Engineer: The target is the SpoIIAA-like protein from Flexibacter flexilis DSM 6793.

Target sequence: MEILYTNKFVEFSRLQAGVMQVKYLSQSPTDHDFDEYLSYLDKIYALGENFFMILDLRLAGSYMATAHRVKLGNWLKINQEKMKKHNKGAAFVSGSIVHQLIMKAVFAIQHYPVEYTIVRTDLEVDRWLASKGIIR

Starting minibinder: MTAEQAFRVLKAVAWALLNHPGLTREEKKEFLRELRAYALSLKPDYPEEDFRRLMADFERAYEAVMRALN

Analyst: Every structure and binding effect here is a computational prediction rather than a measurement.

Engineer: The first candidate is Glu34Asp, in the binder's second helix, where the glutamate hydrogen-bonds to target Ser96 and rests against Val98. What happens?

Analyst: It is predicted to impair binding severely, and the binder cannot be placed reliably. Aspartate keeps the charge but is one carbon shorter, so reach may matter here. The starting design remains the parent.

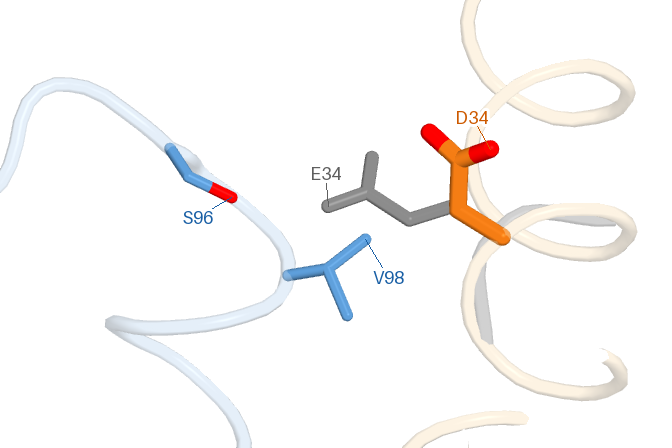
Glu34Asp laid onto the parent's pose, with the old side chain gray, the new one orange, and target Ser96 and Val98 blue. Here and below, any dashes link polar atoms that lie close in one sampled model; a bond that most other predictions lack is treated as absent in the text.

Engineer: What about Phe31Asn, in the same helix? The ring lies against target Ile97 and Val98.

Analyst: That comes out ahead in the prediction and becomes the parent. Asn31 touches only Val98, while binder Leu23 picks up Ile97 and binder Val9 loses target Val106. Removing the ring may let Leu23 settle against the target.

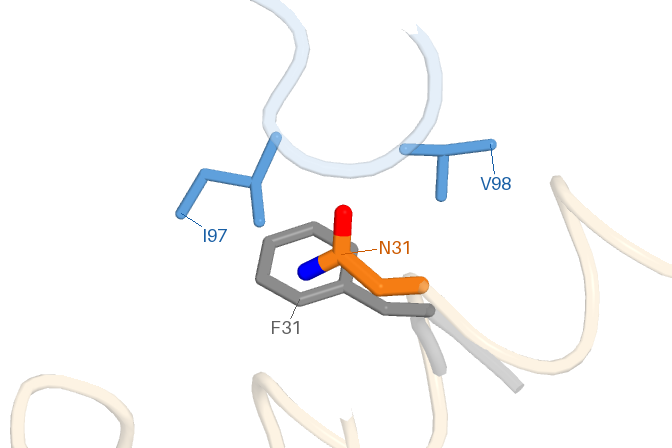
Phe31Asn beside target Ile97 and Val98.

Engineer: Next come Leu17Tyr in the first helix and Leu23Tyr in the following loop. These leucines contact target Leu101 and Ile97, respectively.

Analyst: The pair is a large predicted loss, so both leucines stay. No dependable binding arrangement emerges. Tyrosine may be too bulky or polar for this aliphatic patch, though either edit could be responsible.

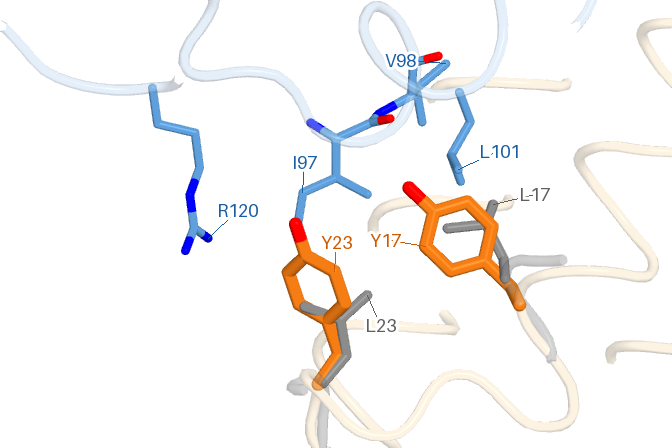
Leu17Tyr and Leu23Tyr overlaid on the parent's pose, with target Ile97, Val98, Leu101 and Arg120.

Engineer: And Glu34Tyr with Asp45Glu? Glu34 meets target Ser96 and Val98. Asp45, in the loop after the second helix, touches and hydrogen-bonds to target Thr66 and forms a salt bridge with Arg69.

Analyst: Predicted binding is essentially unchanged, and the parent stays. Tyr34 contacts target Val98 and His99, hydrogen-bonding to the latter. Glu45 loses the salt bridge but bonds to Thr66, including its backbone, and touches target Tyr63 and Ala65. The new interactions may offset those lost.

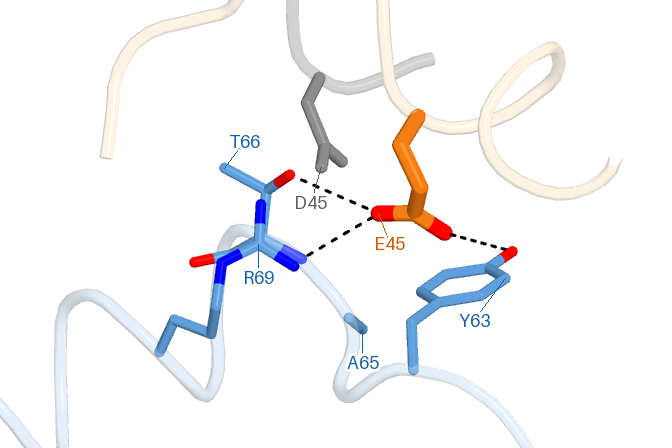
Asp45Glu with target Tyr63, Ala65, Thr66 and Arg69.

Engineer: How do Leu35Gly and Tyr38Arg fare in the second helix? Leu35 sits against target Val98 and Ile102, and Tyr38 against target Tyr63 and Ile102.

Analyst: They are expected to reduce affinity and are dropped. Gly35 only grazes Val98, while Arg38 reaches target Ser62, His99 and Ile102. Glycine gives up hydrophobic surface and tends to weaken helices, a plausible cause that cannot be separated from the arginine's effect.

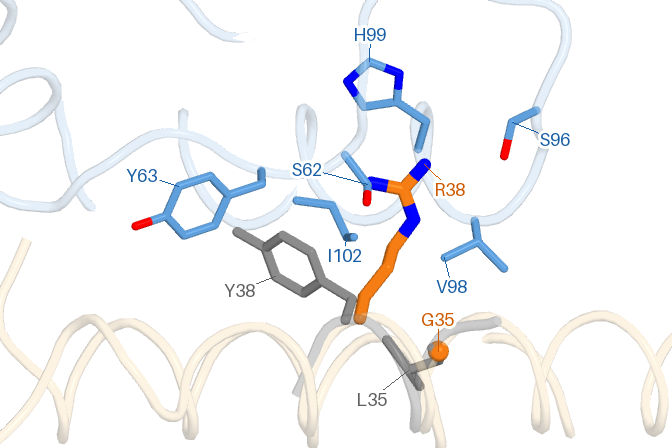
Leu35Gly and Tyr38Arg among target Ser62, Tyr63, Val98, His99 and Ile102.

Engineer: Phe51Tyr changes a third-helix residue with no consistent target contact. What follows?

Analyst: The prediction is about level, so Phe51 stays. Tyrosine also makes no lasting contact, which probably leaves its hydroxyl little to contribute.

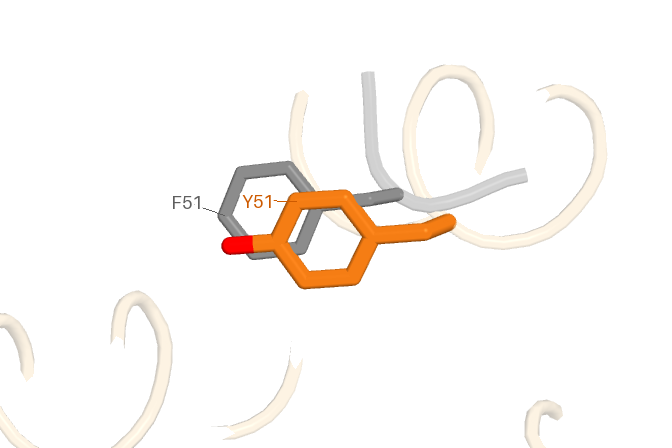
Phe51Tyr, with no target residue near enough to draw.

Engineer: Now take Val13Met with Asp45Gln. Val13, in the first helix, touches target Leu101 and Ile102, while Asp45 engages target Thr66 and Arg69.

Analyst: This candidate falls far behind in the prediction and is set aside. Its placement is too uncertain to assign contacts. Methionine might crowd the hydrophobic patch, or losing the negative charge might weaken the loop's hold.

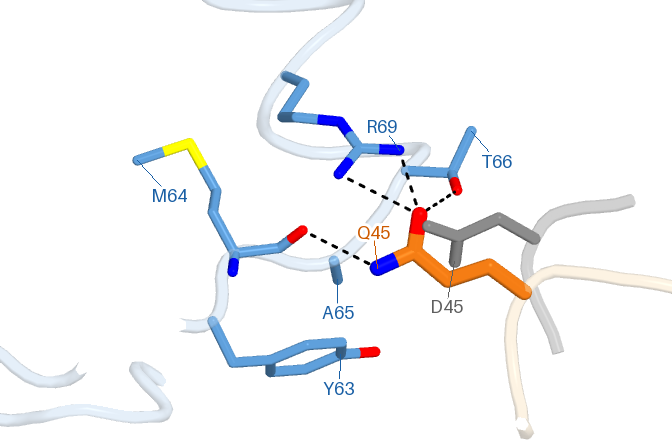
Asp45Gln with target Tyr63, Met64, Ala65, Thr66 and Arg69.

Engineer: What does Glu34Asp do in the parent carrying Asn31? The glutamate still contacts target Ser96 and Val98.

Analyst: It is expected to hurt here too, so Glu34 stays. Asp34 loses the Ser96 hydrogen bond and scarcely reaches Val98. Since the longer tyrosine is tolerated in a paired edit, length seems more important than charge.

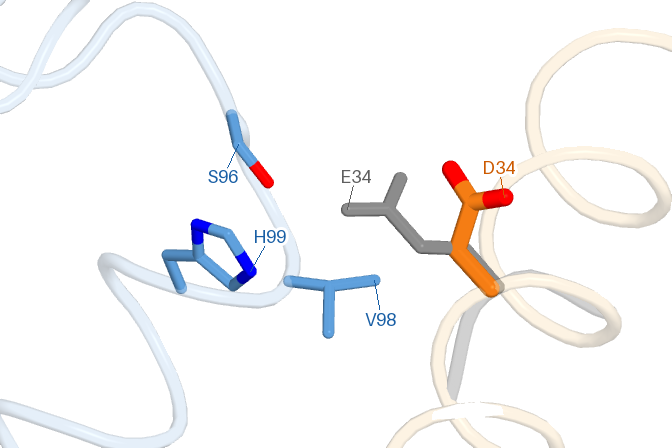
Glu34Asp beside target Ser96, Val98 and His99.

Engineer: And Tyr38Ser, replacing the second-helix ring that meets target Tyr63 and Ile102?

Analyst: That is a predicted loss and is not kept. Ser38 just brushes Ile102, and binder Asp45 loses its close fit against target Thr66. Serine is probably too small to cover this surface.

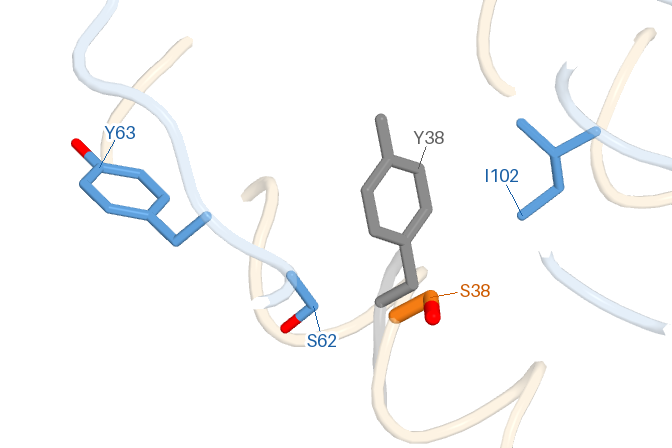
Tyr38Ser with target Ser62, Tyr63 and Ile102.

Engineer: Consider Asn31Gly with Ala61Glu. Asn31 touches target Val98, and Ala61, in the third helix, has no regular target partner.

Analyst: Expected affinity hardly moves, and neither edit is adopted. Gly31 makes only a glancing contact with Val98, and Glu61 stays out of the interface. Binder Val9 gains target Val106 and binder His20 gains target Ile97, which may compensate.

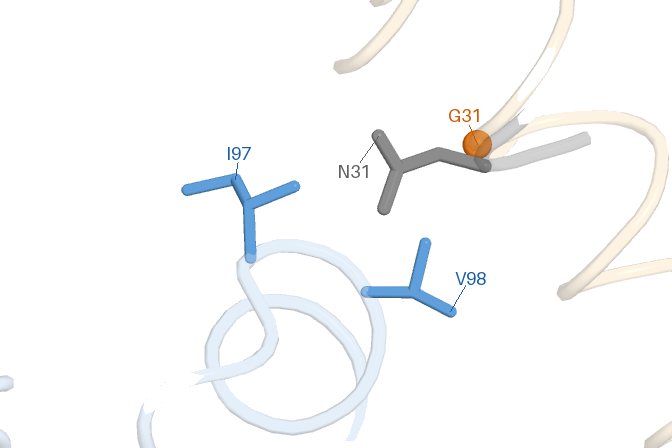
Asn31Gly beside target Ile97 and Val98.

Engineer: Ser41Ala and Leu42Gln sit where the second helix becomes a loop. Ser41 contacts target Tyr63, and Leu42 grazes target Arg69. How do they do?

Analyst: Together they are predicted to improve binding, giving a new parent. Ala41 keeps Tyr63, and Gln42 now lies against it too. Binder Asp45 adds a hydrogen bond to the target's Thr66 backbone, and binder Val9 gains target Ile102. The loop may sit more snugly, though neither edit can be credited alone.

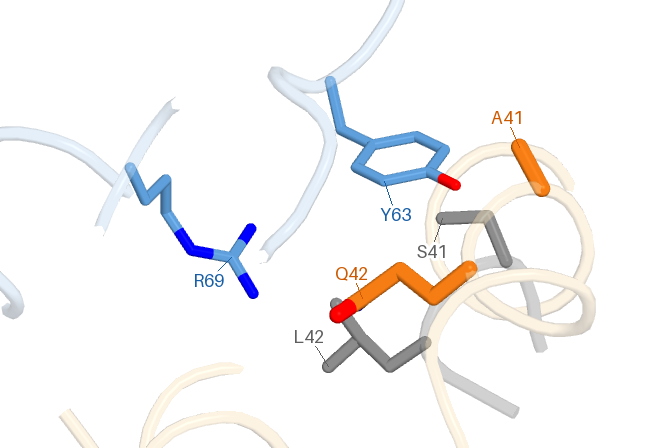
Ser41Ala and Leu42Gln with target Tyr63 and Arg69.

Engineer: What about Tyr46Ile with Met55Arg? Tyr46, in that loop, hydrogen-bonds to target Arg69, while Met55, in the third helix, has no stable target contact.

Analyst: The pair is expected to enhance affinity and becomes the parent. Neither new residue holds a target contact. However, binder Gln42 gains a hydrogen bond to the target's Ser62 backbone, and binder Lys43 settles against target Tyr63 as binder Tyr38 and Ala41 ease away from it. The benefit may be indirect, through a repositioned loop, and each edit's share is unknown.

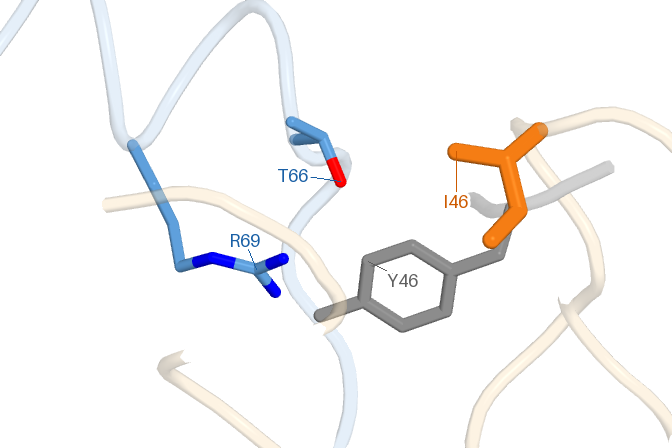
Tyr46Ile beside target Thr66 and Arg69.

Engineer: Leu17Val shortens the first-helix residue lying against target Leu101. What is the result?

Analyst: It is predicted to be roughly neutral, and the parent keeps leucine. Val17 only skims Leu101, suggesting that close contact here is dispensable when nothing else changes.

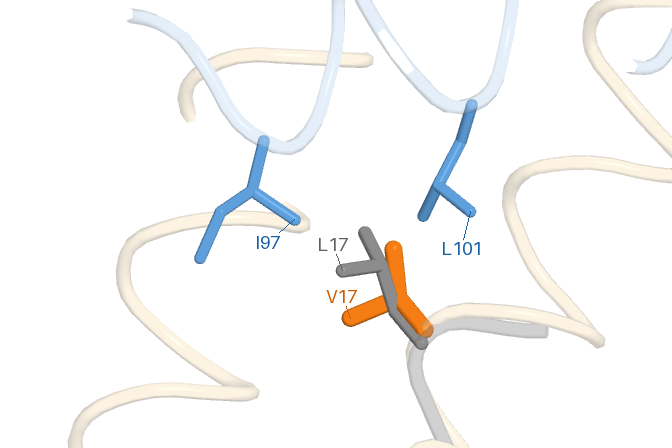
Leu17Val with target Ile97 and Leu101.

Engineer: And Asn31Val, at the second-helix position touching target Val98?

Analyst: It comes out behind in the prediction, so Asn31 stays. Val31 contacts target Ile97 and Val98, and binder Leu35 gains target Ile102, but binder Leu23 loses Ile97. This resembles the starting Phe31 arrangement, so a hydrophobic side chain here may compete with Leu23.

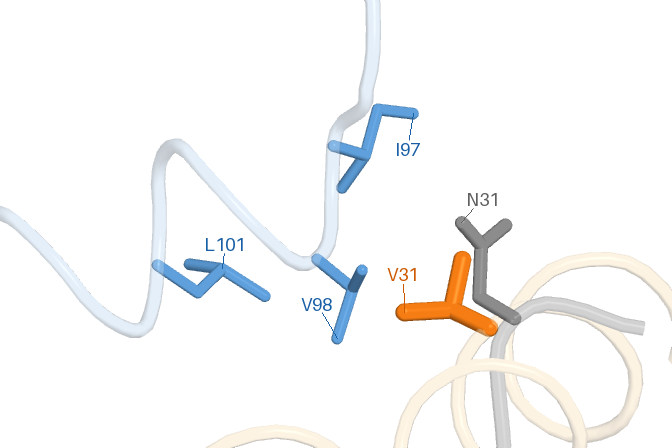
Asn31Val beside target Ile97 and Val98.

Engineer: Leu40Arg puts a charge on the second helix, at a site without persistent target contact. Does it matter?

Analyst: No appreciable change in binding is predicted, and the parent stands. Arg40 finds no steady partner either, presumably because it lies outside the interface.

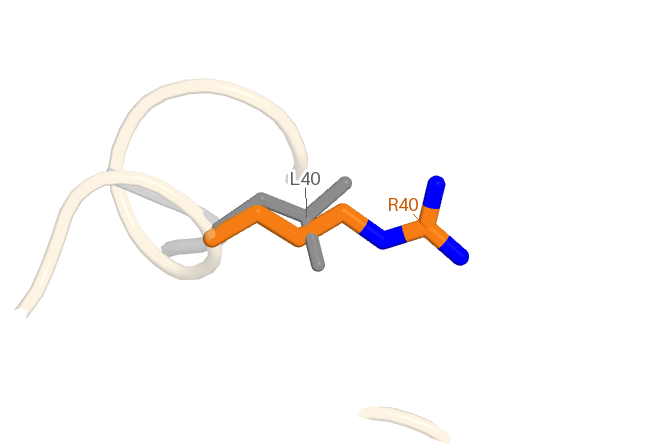
Leu40Arg, with no target residue close enough to show.

Engineer: Suppose Leu17Val comes with Ala41Leu. Leu17 contacts target Leu101, and Ala41, ending the second helix, lightly brushes target Ser62 and Tyr63.

Analyst: That is expected to hurt badly and is discarded. Both new residues make only faint contact with those partners. Binder Gln42 trades its Ser62 hydrogen bond for one to target Arg69, binder Asp45 loses its bond to Tyr63, and binder Tyr38 leaves target His99. Since Leu17Val alone is neutral, the larger Leu41 probably disturbs the loop, by itself or in combination.

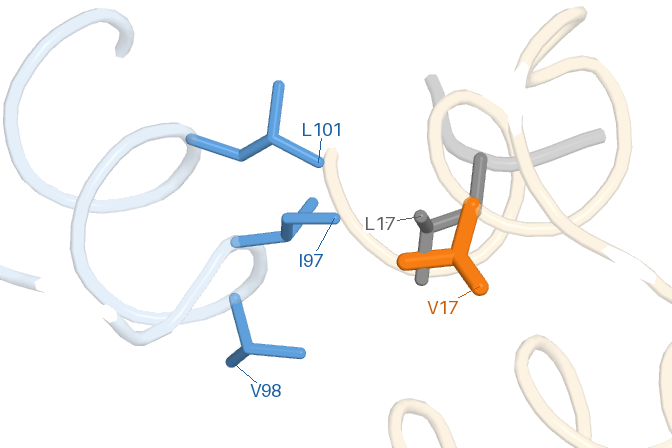
Leu17Val with target Ile97, Val98 and Leu101.

Engineer: How about Lys43Phe, where the loop lysine lies along target Tyr63?

Analyst: The predicted loss is large, so Lys43 stays. Phe43 contacts target Arg69 instead of Tyr63. Although two aromatic rings can pair well, this rigid side chain may be unable to follow the flexible lysine's path.

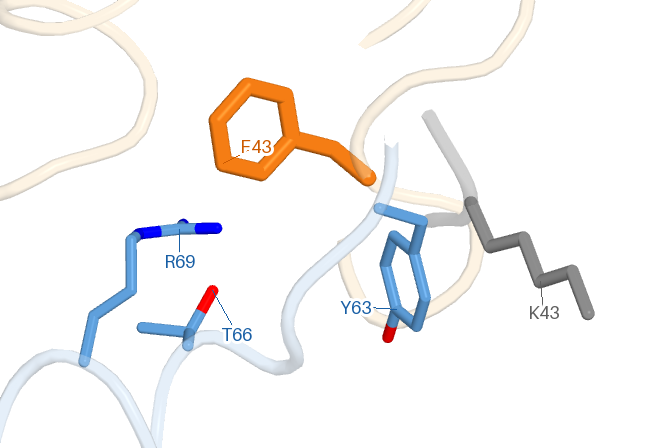
Lys43Phe with target Tyr63, Thr66 and Arg69.

Engineer: Next is Leu23Ile with Asp45Asn, both in loops. Leu23 touches target Ile97, while Asp45 hydrogen-bonds to target Tyr63 and to Thr66, including its backbone.

Analyst: They are predicted to impair binding and are not carried forward. Ile23 keeps Ile97, but Asn45 loses those hydrogen bonds and hardly reaches Thr66. Binder Gln42 also loses target Ser62 and Tyr63, and binder Tyr38 loses target His99. The pattern suggests that the carboxylate anchors the loop, though the edit is not isolated.

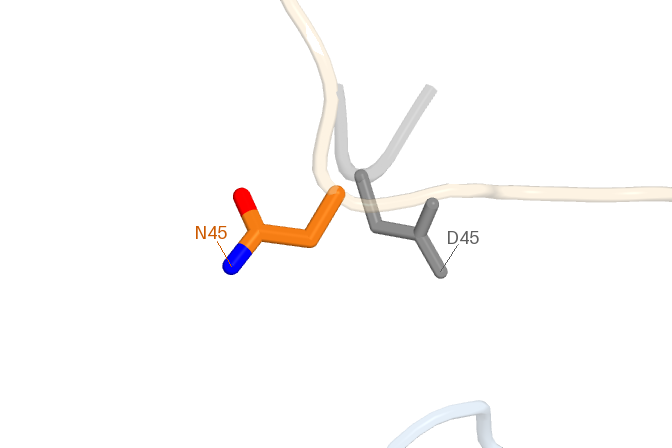
Asp45Asn, with the parent laid onto the new pose and no target residue near enough to draw.

Engineer: What does Lys43Gln do at the loop position that meets target Tyr63?

Analyst: It comes out about even in the prediction, and the parent is retained. Gln43 preserves the Tyr63 contact, suggesting that a long, flexible side chain matters more than positive charge.

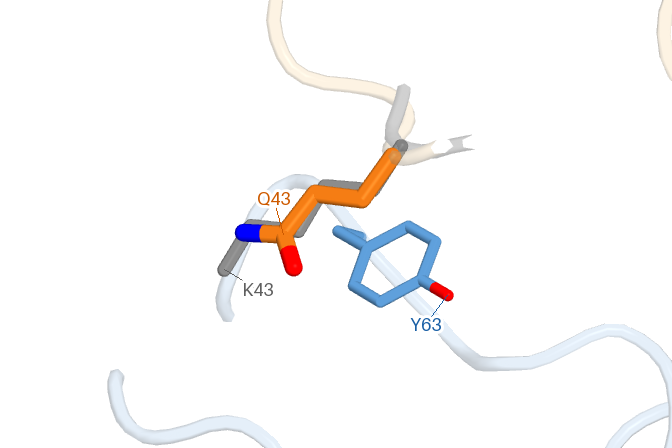
Lys43Gln beside target Tyr63.

Engineer: Which design is best overall?

Analyst: The one carrying Phe31Asn, Ser41Ala, Leu42Gln, Tyr46Ile and Met55Arg. It comes out far ahead of the start in the prediction, with a confidently modelled interface.

Final sequence: MTAEQAFRVLKAVAWALLNHPGLTREEKKENLRELRAYALAQKPDIPEEDFRRLRADFERAYEAVMRALN

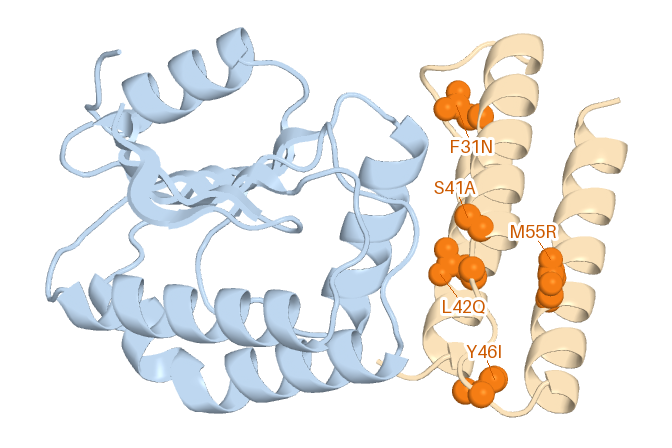
The final complex, with the target pale blue, the binder pale orange and side chains that differ from the start as orange spheres.

Engineer: So what does this target want from a binder?

Analyst: The predictions favor aliphatic cover for the target's helical patch of Ile97, Val98, Leu101, Ile102, Ala105 and Val106, supplied by binder Val9, Leu10, Val13, Leu17, Leu23 and Leu35. Beside these, they favor a small polar residue at binder position 31, enough length at 34 to hydrogen-bond with the target, and a large side chain such as Tyr38 across target Ser62, His99 and Ile102.

At the target's loop, they favor a polar network: binder Gln42 bonding to the target's Ser62 backbone, lysine or glutamine at binder position 43 against target Tyr63, and an acid at binder position 45 bonding to target Thr66. The starting salt bridge to target Arg69 appears dispensable.

On the binder, they disfavor phenylalanine or valine at 31, aspartate at 34, serine at 38 and phenylalanine at 43. Paired edits also caution, less specifically, against extra bulk at 13, 17, 23 or 41, glycine at 35 and a neutral amide at 45.